Q: The target is a bacterial DOT1 domain-containing protein: MSPNRSLLQPGAATHARNRDFAKISRYYRSFYRDMRQNAVLPYRLTALGAWATSRAPHVYAFFRTLDLGRNRLFIDLGSGDGIVACIAALFTRAVGIEVDLDLCGAARKAARIAGISTRVEFICADYLDLRISRADCLYIYPDKPIARLERLLGGWRGSLLVNGPHLPPEEFAAVRRLRCGRETLTVYRRPL

The starting design is a 63-residue minibinder: MNEILKKLTKEELEEAWKKFQKKLDELPIIEEEDGKTKIENPPEDYIFMLFVLFVEEKYEEEK

Computed backbone of the complex, before any changes:
């Protein structure tokens, strides 16, 4: 077998993924910087977006550790300005669901500029109205108890990724808990 | 994508790397808490990418 020298590099897919992550990081870095400088900071964008920029490397590290590419479909529930779903799209097919039309528009623009529009989709909707159980991986950063989400999922047996320690699901068991700096990500699955 | 690093002198690169290393205490090191503690260092290619992003940000700030 005659090796192609570019294909001989271990982690060729990883190298391309790092390049795409850098594009995403550059976009959101500028996006948040512009919002601060212009003093045009809608609370919803500031609360979700500002912290996401400093935490983008943490999210990327979580998804590498979890080997997110083993999944077929990842959905970010309440995707905000899209940064988490865009990072997930580097590993597997991703969807972000967000009720705020302006945030959803910002997410679509980010995907376009980062060159990943074919790998991530953003839906402006309430995720409680959608068939989210089609995904094998769901992600949420909850700001309120998620009992309604748990009821919607019923007997769904995928992986539920919950950011932060504050609002654990009641009907799922933690199977992995990851810490990265001050960030936590817990993987939940329904008990057997 | 590493064009910014080519614009720096050796001395500038060494200075940037020292500043970046101070931020390494904030870099994403993953720990497992489910009955096992596992410290995994990020791969070197990932650290290098973060360094490139760090240098780009500082270069832009100086302009």
């Amino acid at each position: 077998m005659s090796p192609n020298r570019s294909l001989l590099q271990p982690g060729a897919a990883t190298h391309a993924r790092n390049r795409d992550f850098a594009k995403i990081s550059r976009y959101y870095r500028s996006f948040y910087r512009d919002m601060r400088q212009n003093a045009v900071l809608p609370y919803r964008l500031t609360a979700l977006g500002a912290w996401a920029t400093s935490r983008a490397p943490h999210v990327y590290a979580f998804f590498r550790t979890l080997d997110l590419g083993r999944n077929r479909l990842f959905i970010d529930l309440g995707s905000g300005d899209g940064i988490v779903a865009c990072i997930a799209a580097l590993f597997t097919r991703a969807v972000g669901i967000e009720v705020d039309l302006d945030l959803c528009g910002a997410a679509r623009k980010a995907a376009r500029i980062a060159g990943i529009s074919t790998r991530v989709e953003f839906i402006c909707a309430d995720y409680l109205d959608l068939r989210i159980s089609r995904a094998d991986c769901l992600y949420i950063y909850p700001d309120k108890p998620i009992a309604r989400l748990e009821r919607l999922l019923g007997g769904w047996r995928g992986s539920l990724l919950v950011n932060g320690p504050h609002l654990p699901p009641e009907e799922f068991a933690a199977v992995r808990r990851l810490r990265c700096g001050r960030e936590t990500l817990t993987v939940y699955r329904r008990p057997l | 994508m590493n064009e910014i690093l080519k614009k720096l002198t050796k001395e500038e690169l060494e200075e940037a790397w020292k500043k970046f290393q101070k931020k390494l205490d904030e870099l994403p090191i993953i720990e497992e808490e489910d009955g096992k503690t596992k410290i995994e260092n990020p791969p070197e290619d990932y650290i290098f990418m973060l360094f490139v992003l760090f240098v780009e940000e500082k270069y832009e700030e100086e302009k």

Where do they meet?

A: The site has a helical face, including target F21, A22, P57, Y60, A61 and T65, with arginines R26, R29, R33 and R64 around it. Beside it runs a target strand, R176 to C180. The binder lays its third helix on the face and pairs its first strand with the target's. All structures and outcomes here come from a structural model, so they are plausible but unmeasured.

Q: Each step is compared with the reference, the best design so far. Step 1 makes the binder substitutions V52→L and E56→K. V52 grazes target R26, and E56 forms salt bridges with target R26 and R29. What happens?

A: The pair is predicted to impair binding, and the model cannot place the binder reliably. A lysine facing arginines probably turns attraction into repulsion, though V52→L may contribute.

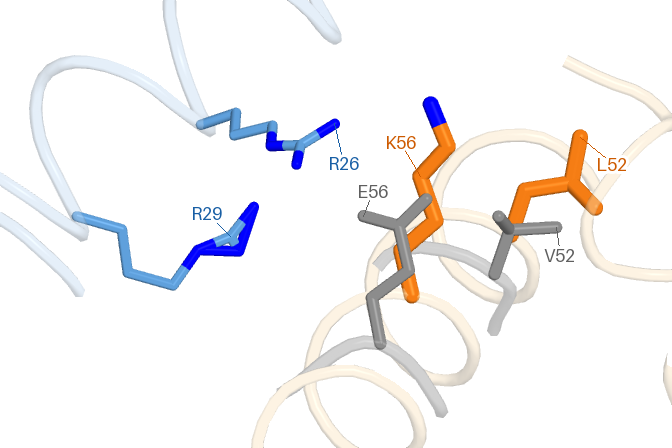
E56→K and V52→L near target R26 and R29, with old side chains gray, new ones orange and target residues blue. Only one of the repeated predictions is pictured each time, with dashes for its possible hydrogen bonds; the description keeps to bonds found in a majority of the models.

Q: Step 2 tries D34→L, L53→R and E57→A. D34 has no lasting contact. L53 rests against target A22 and R26, its backbone hydrogen-bonding to R29, and E57 lies against R29.

A: These are predicted to impair binding, leaving no dependable pose. Adding a positive charge and removing a negative one beside the target's arginines is a likely cause.

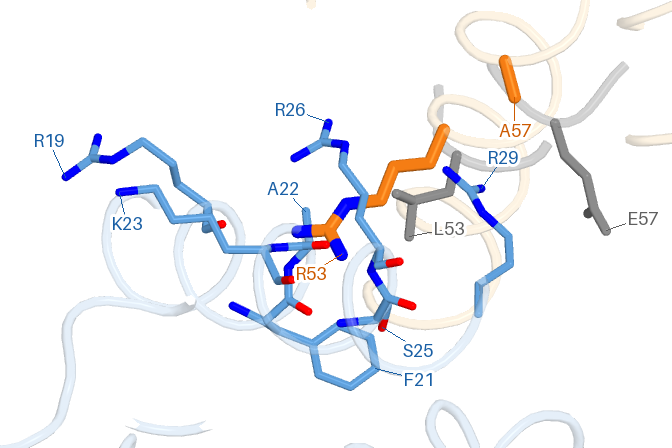
L53→R and E57→A laid onto the reference pose, near target A22, R26 and R29.

Q: Step 3 combines D34→N, away from the contacts, with L53→N and E56→R, both facing target R26 and R29. How does it fare?

A: Binding is predicted to be impaired, and the placement is uncertain. Asparagine offers less nonpolar surface than leucine, and the new arginine would meet like charges; either could be responsible.

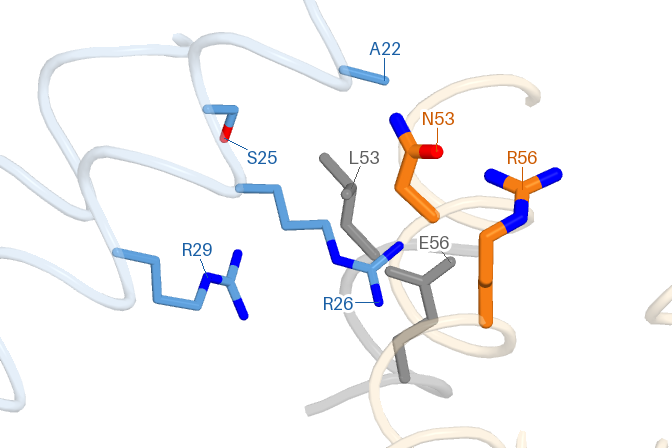
L53→N and E56→R beside target A22, R26 and R29.

Q: Step 4 is M49→P and E56→Y. M49 nestles among target N18, F21, A22 and Y60, while E56 makes its salt bridges.

A: The model predicts impaired binding and finds no convincing pose. Proline may distort the binder's helix, and tyrosine cannot supply the glutamate's charge.

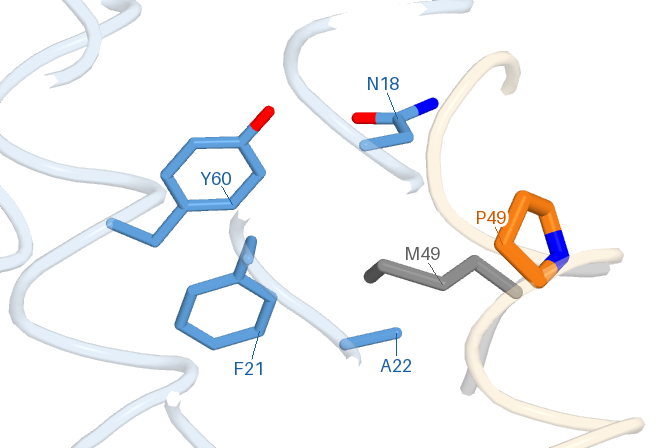
M49→P laid onto the reference pose, among target N18, F21, A22 and Y60.

Q: What about step 5, with E26→I, I29→L and E56→K? E26 brushes target H58, I29 skims target R179 to G181, and E56 pairs with the arginines.

A: It is predicted to impair binding, with no reliable placement. Sharing E56→K with step 1 makes the charge reversal the main suspect, although it never appears alone.

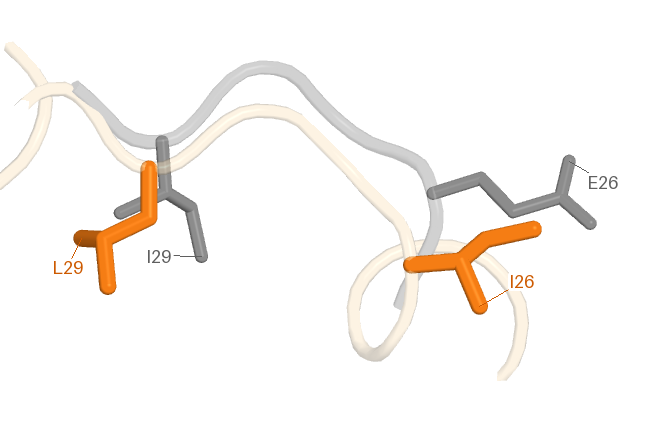
I29→L and E26→I, with no target residue close enough to be drawn.

Q: Step 6 brings L53→D and E56→M, replacing the leucine against target A22 and R26 and the glutamate bridging to R26 and R29.

A: Impaired binding is the prediction, and the pose is unresolved. Net charge is unchanged, so the arrangement seems to matter: nonpolar at binder position 53 and acidic at 56.

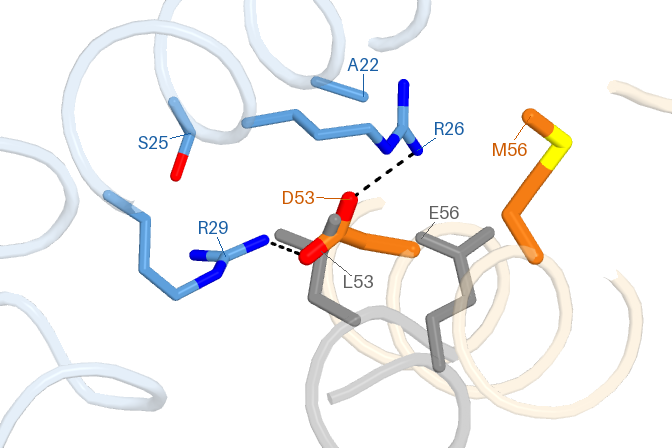
L53→D and E56→M near target A22, R26 and R29.

Q: Step 7 is E40→Y alone. E40, on the binder's second strand, only just reaches target T65.

A: This is predicted to improve binding greatly, and it becomes the reference. Y40 settles against T65, and binder Y46 gains contact with target F21 and P57. The ring probably covers surface that the flexible, charged glutamate leaves open.

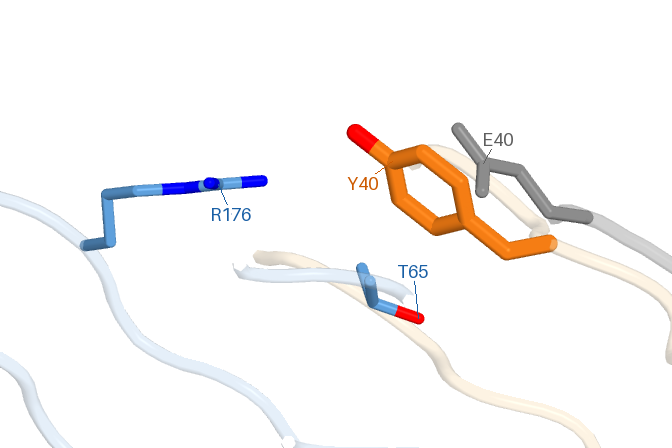
E40→Y with target T65 and R176.

Q: Step 8 makes E26→D and Y46→E. E26 now holds no steady contact. Y46 touches target F21, P57 and Y60 and hydrogen-bonds to the P57 backbone.

A: The pair is predicted to improve binding, and both substitutions carry forward. E46 stays against Y60 and forms a salt bridge with target R64, while D26 makes no lasting contact. The charge pairing plausibly outweighs the lost ring contacts, but it is not isolated.

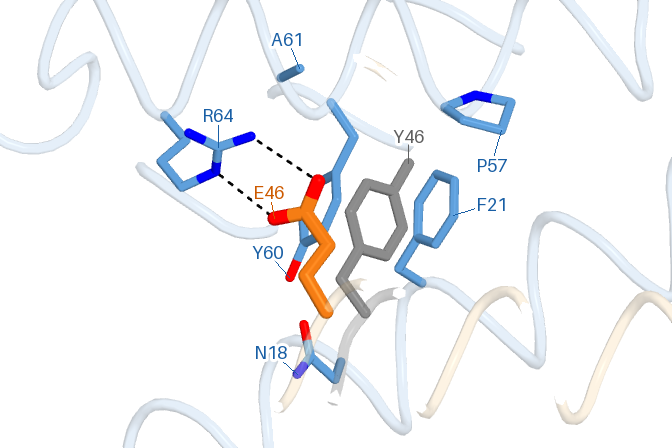
Y46→E among target F21, P57, Y60 and R64.

Q: Step 9 tries K23→F, N41→Y and E44→P. K23 and E44 have no consistent partners, and N41 grazes target R64.

A: Together they are predicted to improve binding, giving a new reference. F23 lies against target S54 and P57, Y41 still only grazes R64, and P44 has no steady partner. The pose shifts: binder D26 forms a backbone hydrogen bond with target G181, binder L27 reaches P57, and binder P28 leaves target P57, H58 and A61. Nonpolar cover from F23 may explain the gain, though proline could also steady the start of the third helix.

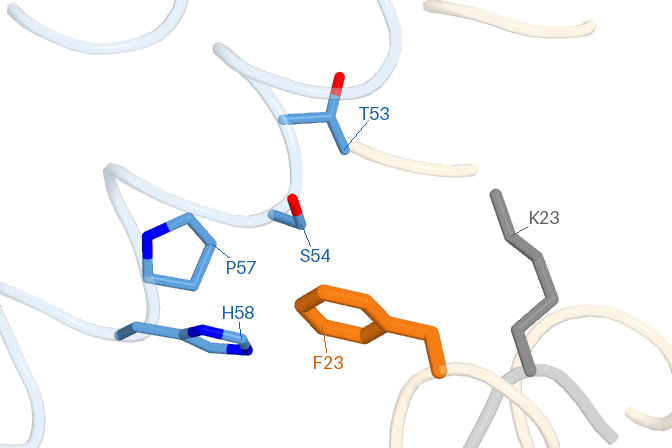
K23→F near target S54, P57 and H58.

Q: Step 10 is F23→K, E46→L and M49→E. F23 covers target S54 and P57, E46 meets target Y60 and R64, and M49 sits among target N18, F21, A22 and Y60.

A: The set is predicted to impair binding severely. K23 loses its hold, L46 keeps only Y60, and E49 only N18. The pose shifts, restoring binder P28's contacts at the expense of those from D26 and L27. Lost packing, a lost salt bridge and a charge near aromatic rings probably add up.

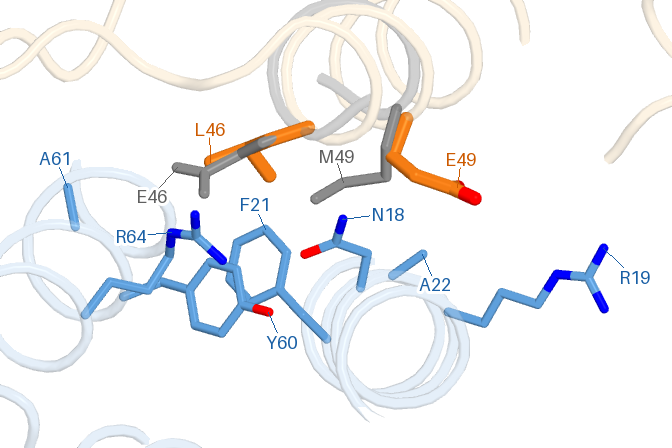
M49→E and E46→L near target N18, F21, Y60 and R64.

Q: Step 11 combines E31→Q, Y40→H and E57→F. In the current reference, E31 touches target L178 and forms a salt bridge with R176. Y40 rests on target T65 and hydrogen-bonds to R176. E57 lies against target R29 and hydrogen-bonds to T53.

A: They are predicted to impair binding. Q31 hydrogen-bonds to target R179, H40 keeps only T65, and F57 spreads over target S25, R26 and R29. As the pose shifts, binder F23 loses P57 and D26 loses G181, while P28 regains its contacts. The new interactions apparently cannot repay these losses and the broken links to R176 and T53.

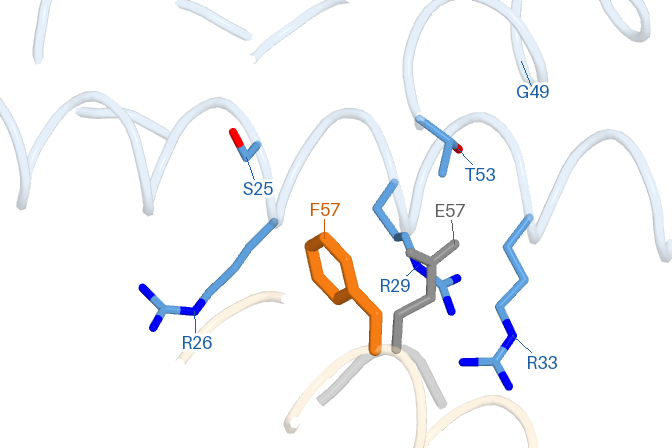
E57→F near target S25, R26, R29 and T53.

Q: Step 12 makes L27→F and I29→V. L27 touches target P57, and I29 now sits among target A61, F62, T65, L178 and C180.

A: Binding is predicted to stay about level, so the reference stands. V29 keeps the same partners, suggesting that a smaller branched side chain suffices. F27 moves to target A52, and binder K58 reaches target L48, while binder F23 loses P57 and M49 loses A22. These exchanges may cancel.

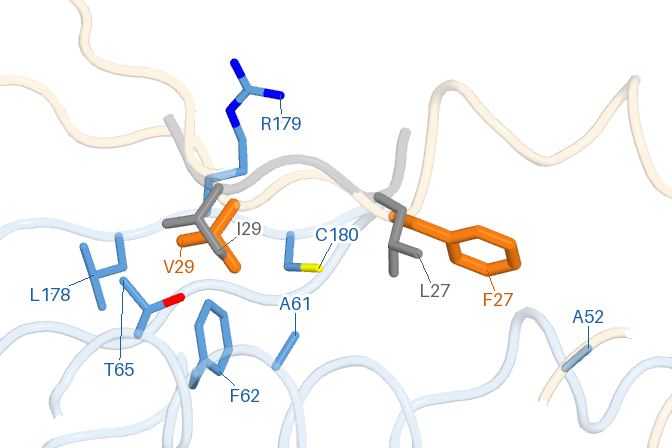
I29→V and L27→F with target A52, A61, F62, T65, L178 and C180.

Q: Step 13 tries L50→M, E56→Y and E57→I. L50 touches target P57, E56 pairs with target R26 and R29, and E57 meets R29 and T53.

A: The substitutions are predicted to impair binding sharply, and no trustworthy pose emerges. Removing neighboring acids from the arginine patch is the likeliest reason, with L50→M's share unknown.

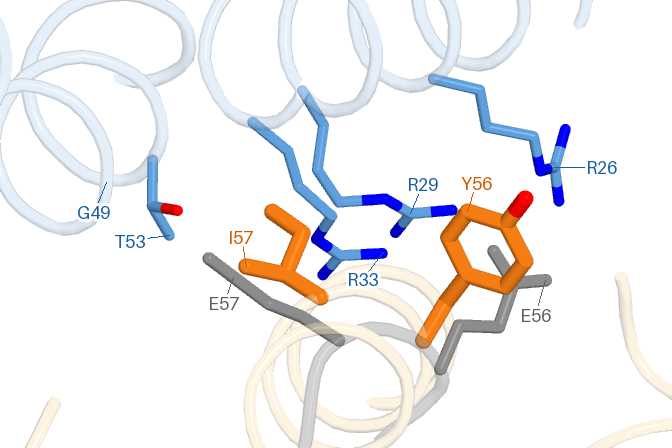
E57→I and E56→Y laid onto the reference pose, near target R26, R29 and R33.

Q: Step 14 pairs L27→F, at the contact with target P57, with E57→V, at the contacts with target R29 and T53.

A: Predicted binding is essentially unchanged, and neither is kept. F27 spans target P57, H58, A61 and C180. V57 touches target R29 and A47, but the hydrogen bond to T53 goes, as does binder L53's to R29. The charge at binder position 57 seems dispensable here, perhaps offset by the extra packing.

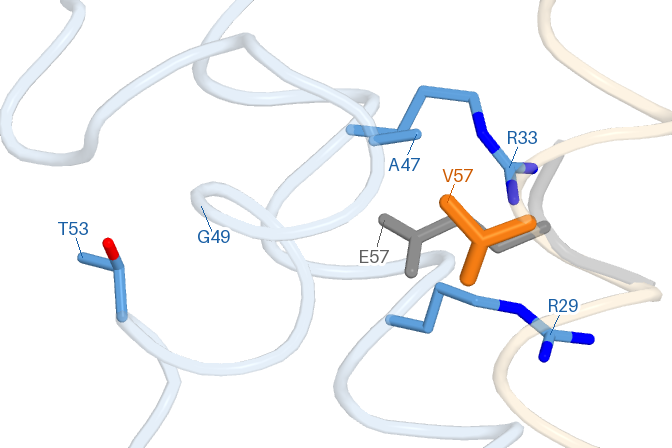
E57→V near target R29, A47 and T53.

Q: Step 15 takes the same L27→F and E57→V and adds M49→T, replacing the methionine among target N18, F21, A22 and Y60.

A: The model predicts no real change, and the reference stays. F27 spans the same patch, V57 touches R29, and T49 keeps only N18. Binder L50 and L53 reach target F21, and L53 also reaches S25, possibly compensating for the shorter side chain. L53's hydrogen bond to R29 and binder D26's packing against G181 are lost.

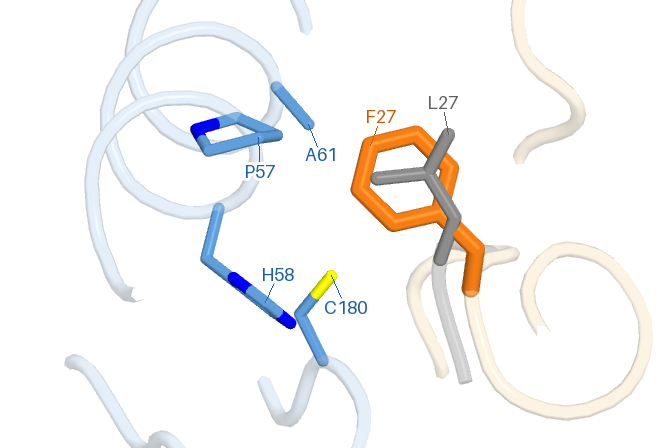
L27→F against target P57, H58, A61 and C180.

Q: Which design is best overall?

A: The one from step 9, carrying K23→F, E26→D, E40→Y, N41→Y, E44→P and Y46→E. It has a confidently modelled interface and is predicted to bind far better than the start.

Its sequence is: MNEILKKLTKEELEEAWKKFQKFLDDLPIIEEEDGKTKIYYPPPDEIFMLFVLFVEEKYEEEK

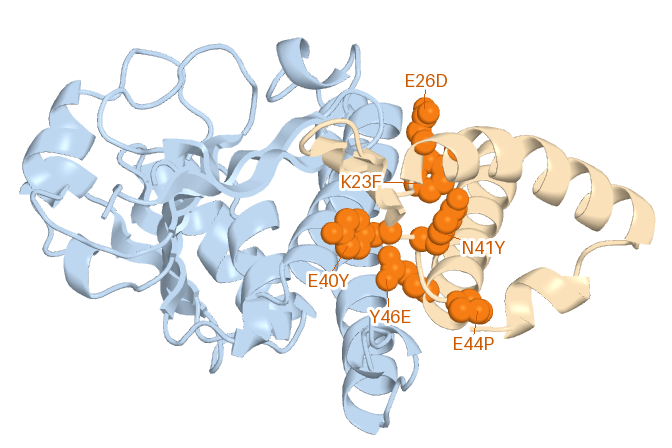
The final complex, with the target pale blue, the binder pale orange and side chains that differ from the start as orange spheres.

Q: What does this target want from a binder?

A: The predictions favor nonpolar packing bordered by acids that meet the target's arginines. Binder Y40 against target T65 is the clearest gain. They also favor F23 over target S54 and P57, isoleucine or valine at binder position 29 between the target's helix and strand, and L53 against target A22 and R26. Binder M49 and L50 add packing, though threonine is tolerated at 49 in one combination, and binder D26 and I30 make backbone hydrogen bonds to target G181 and R179.

Among the binder's acids, E56 faces target R26 and R29, E60 faces R29 and R33, E46 faces R64, and E31 faces R176. Every variant replacing E56 loses its reliable pose, whereas position 57 can take valine. The predictions argue against replacing E56, putting polar or charged residues at 53, or placing proline or glutamate at 49, although each warning rests on combined substitutions.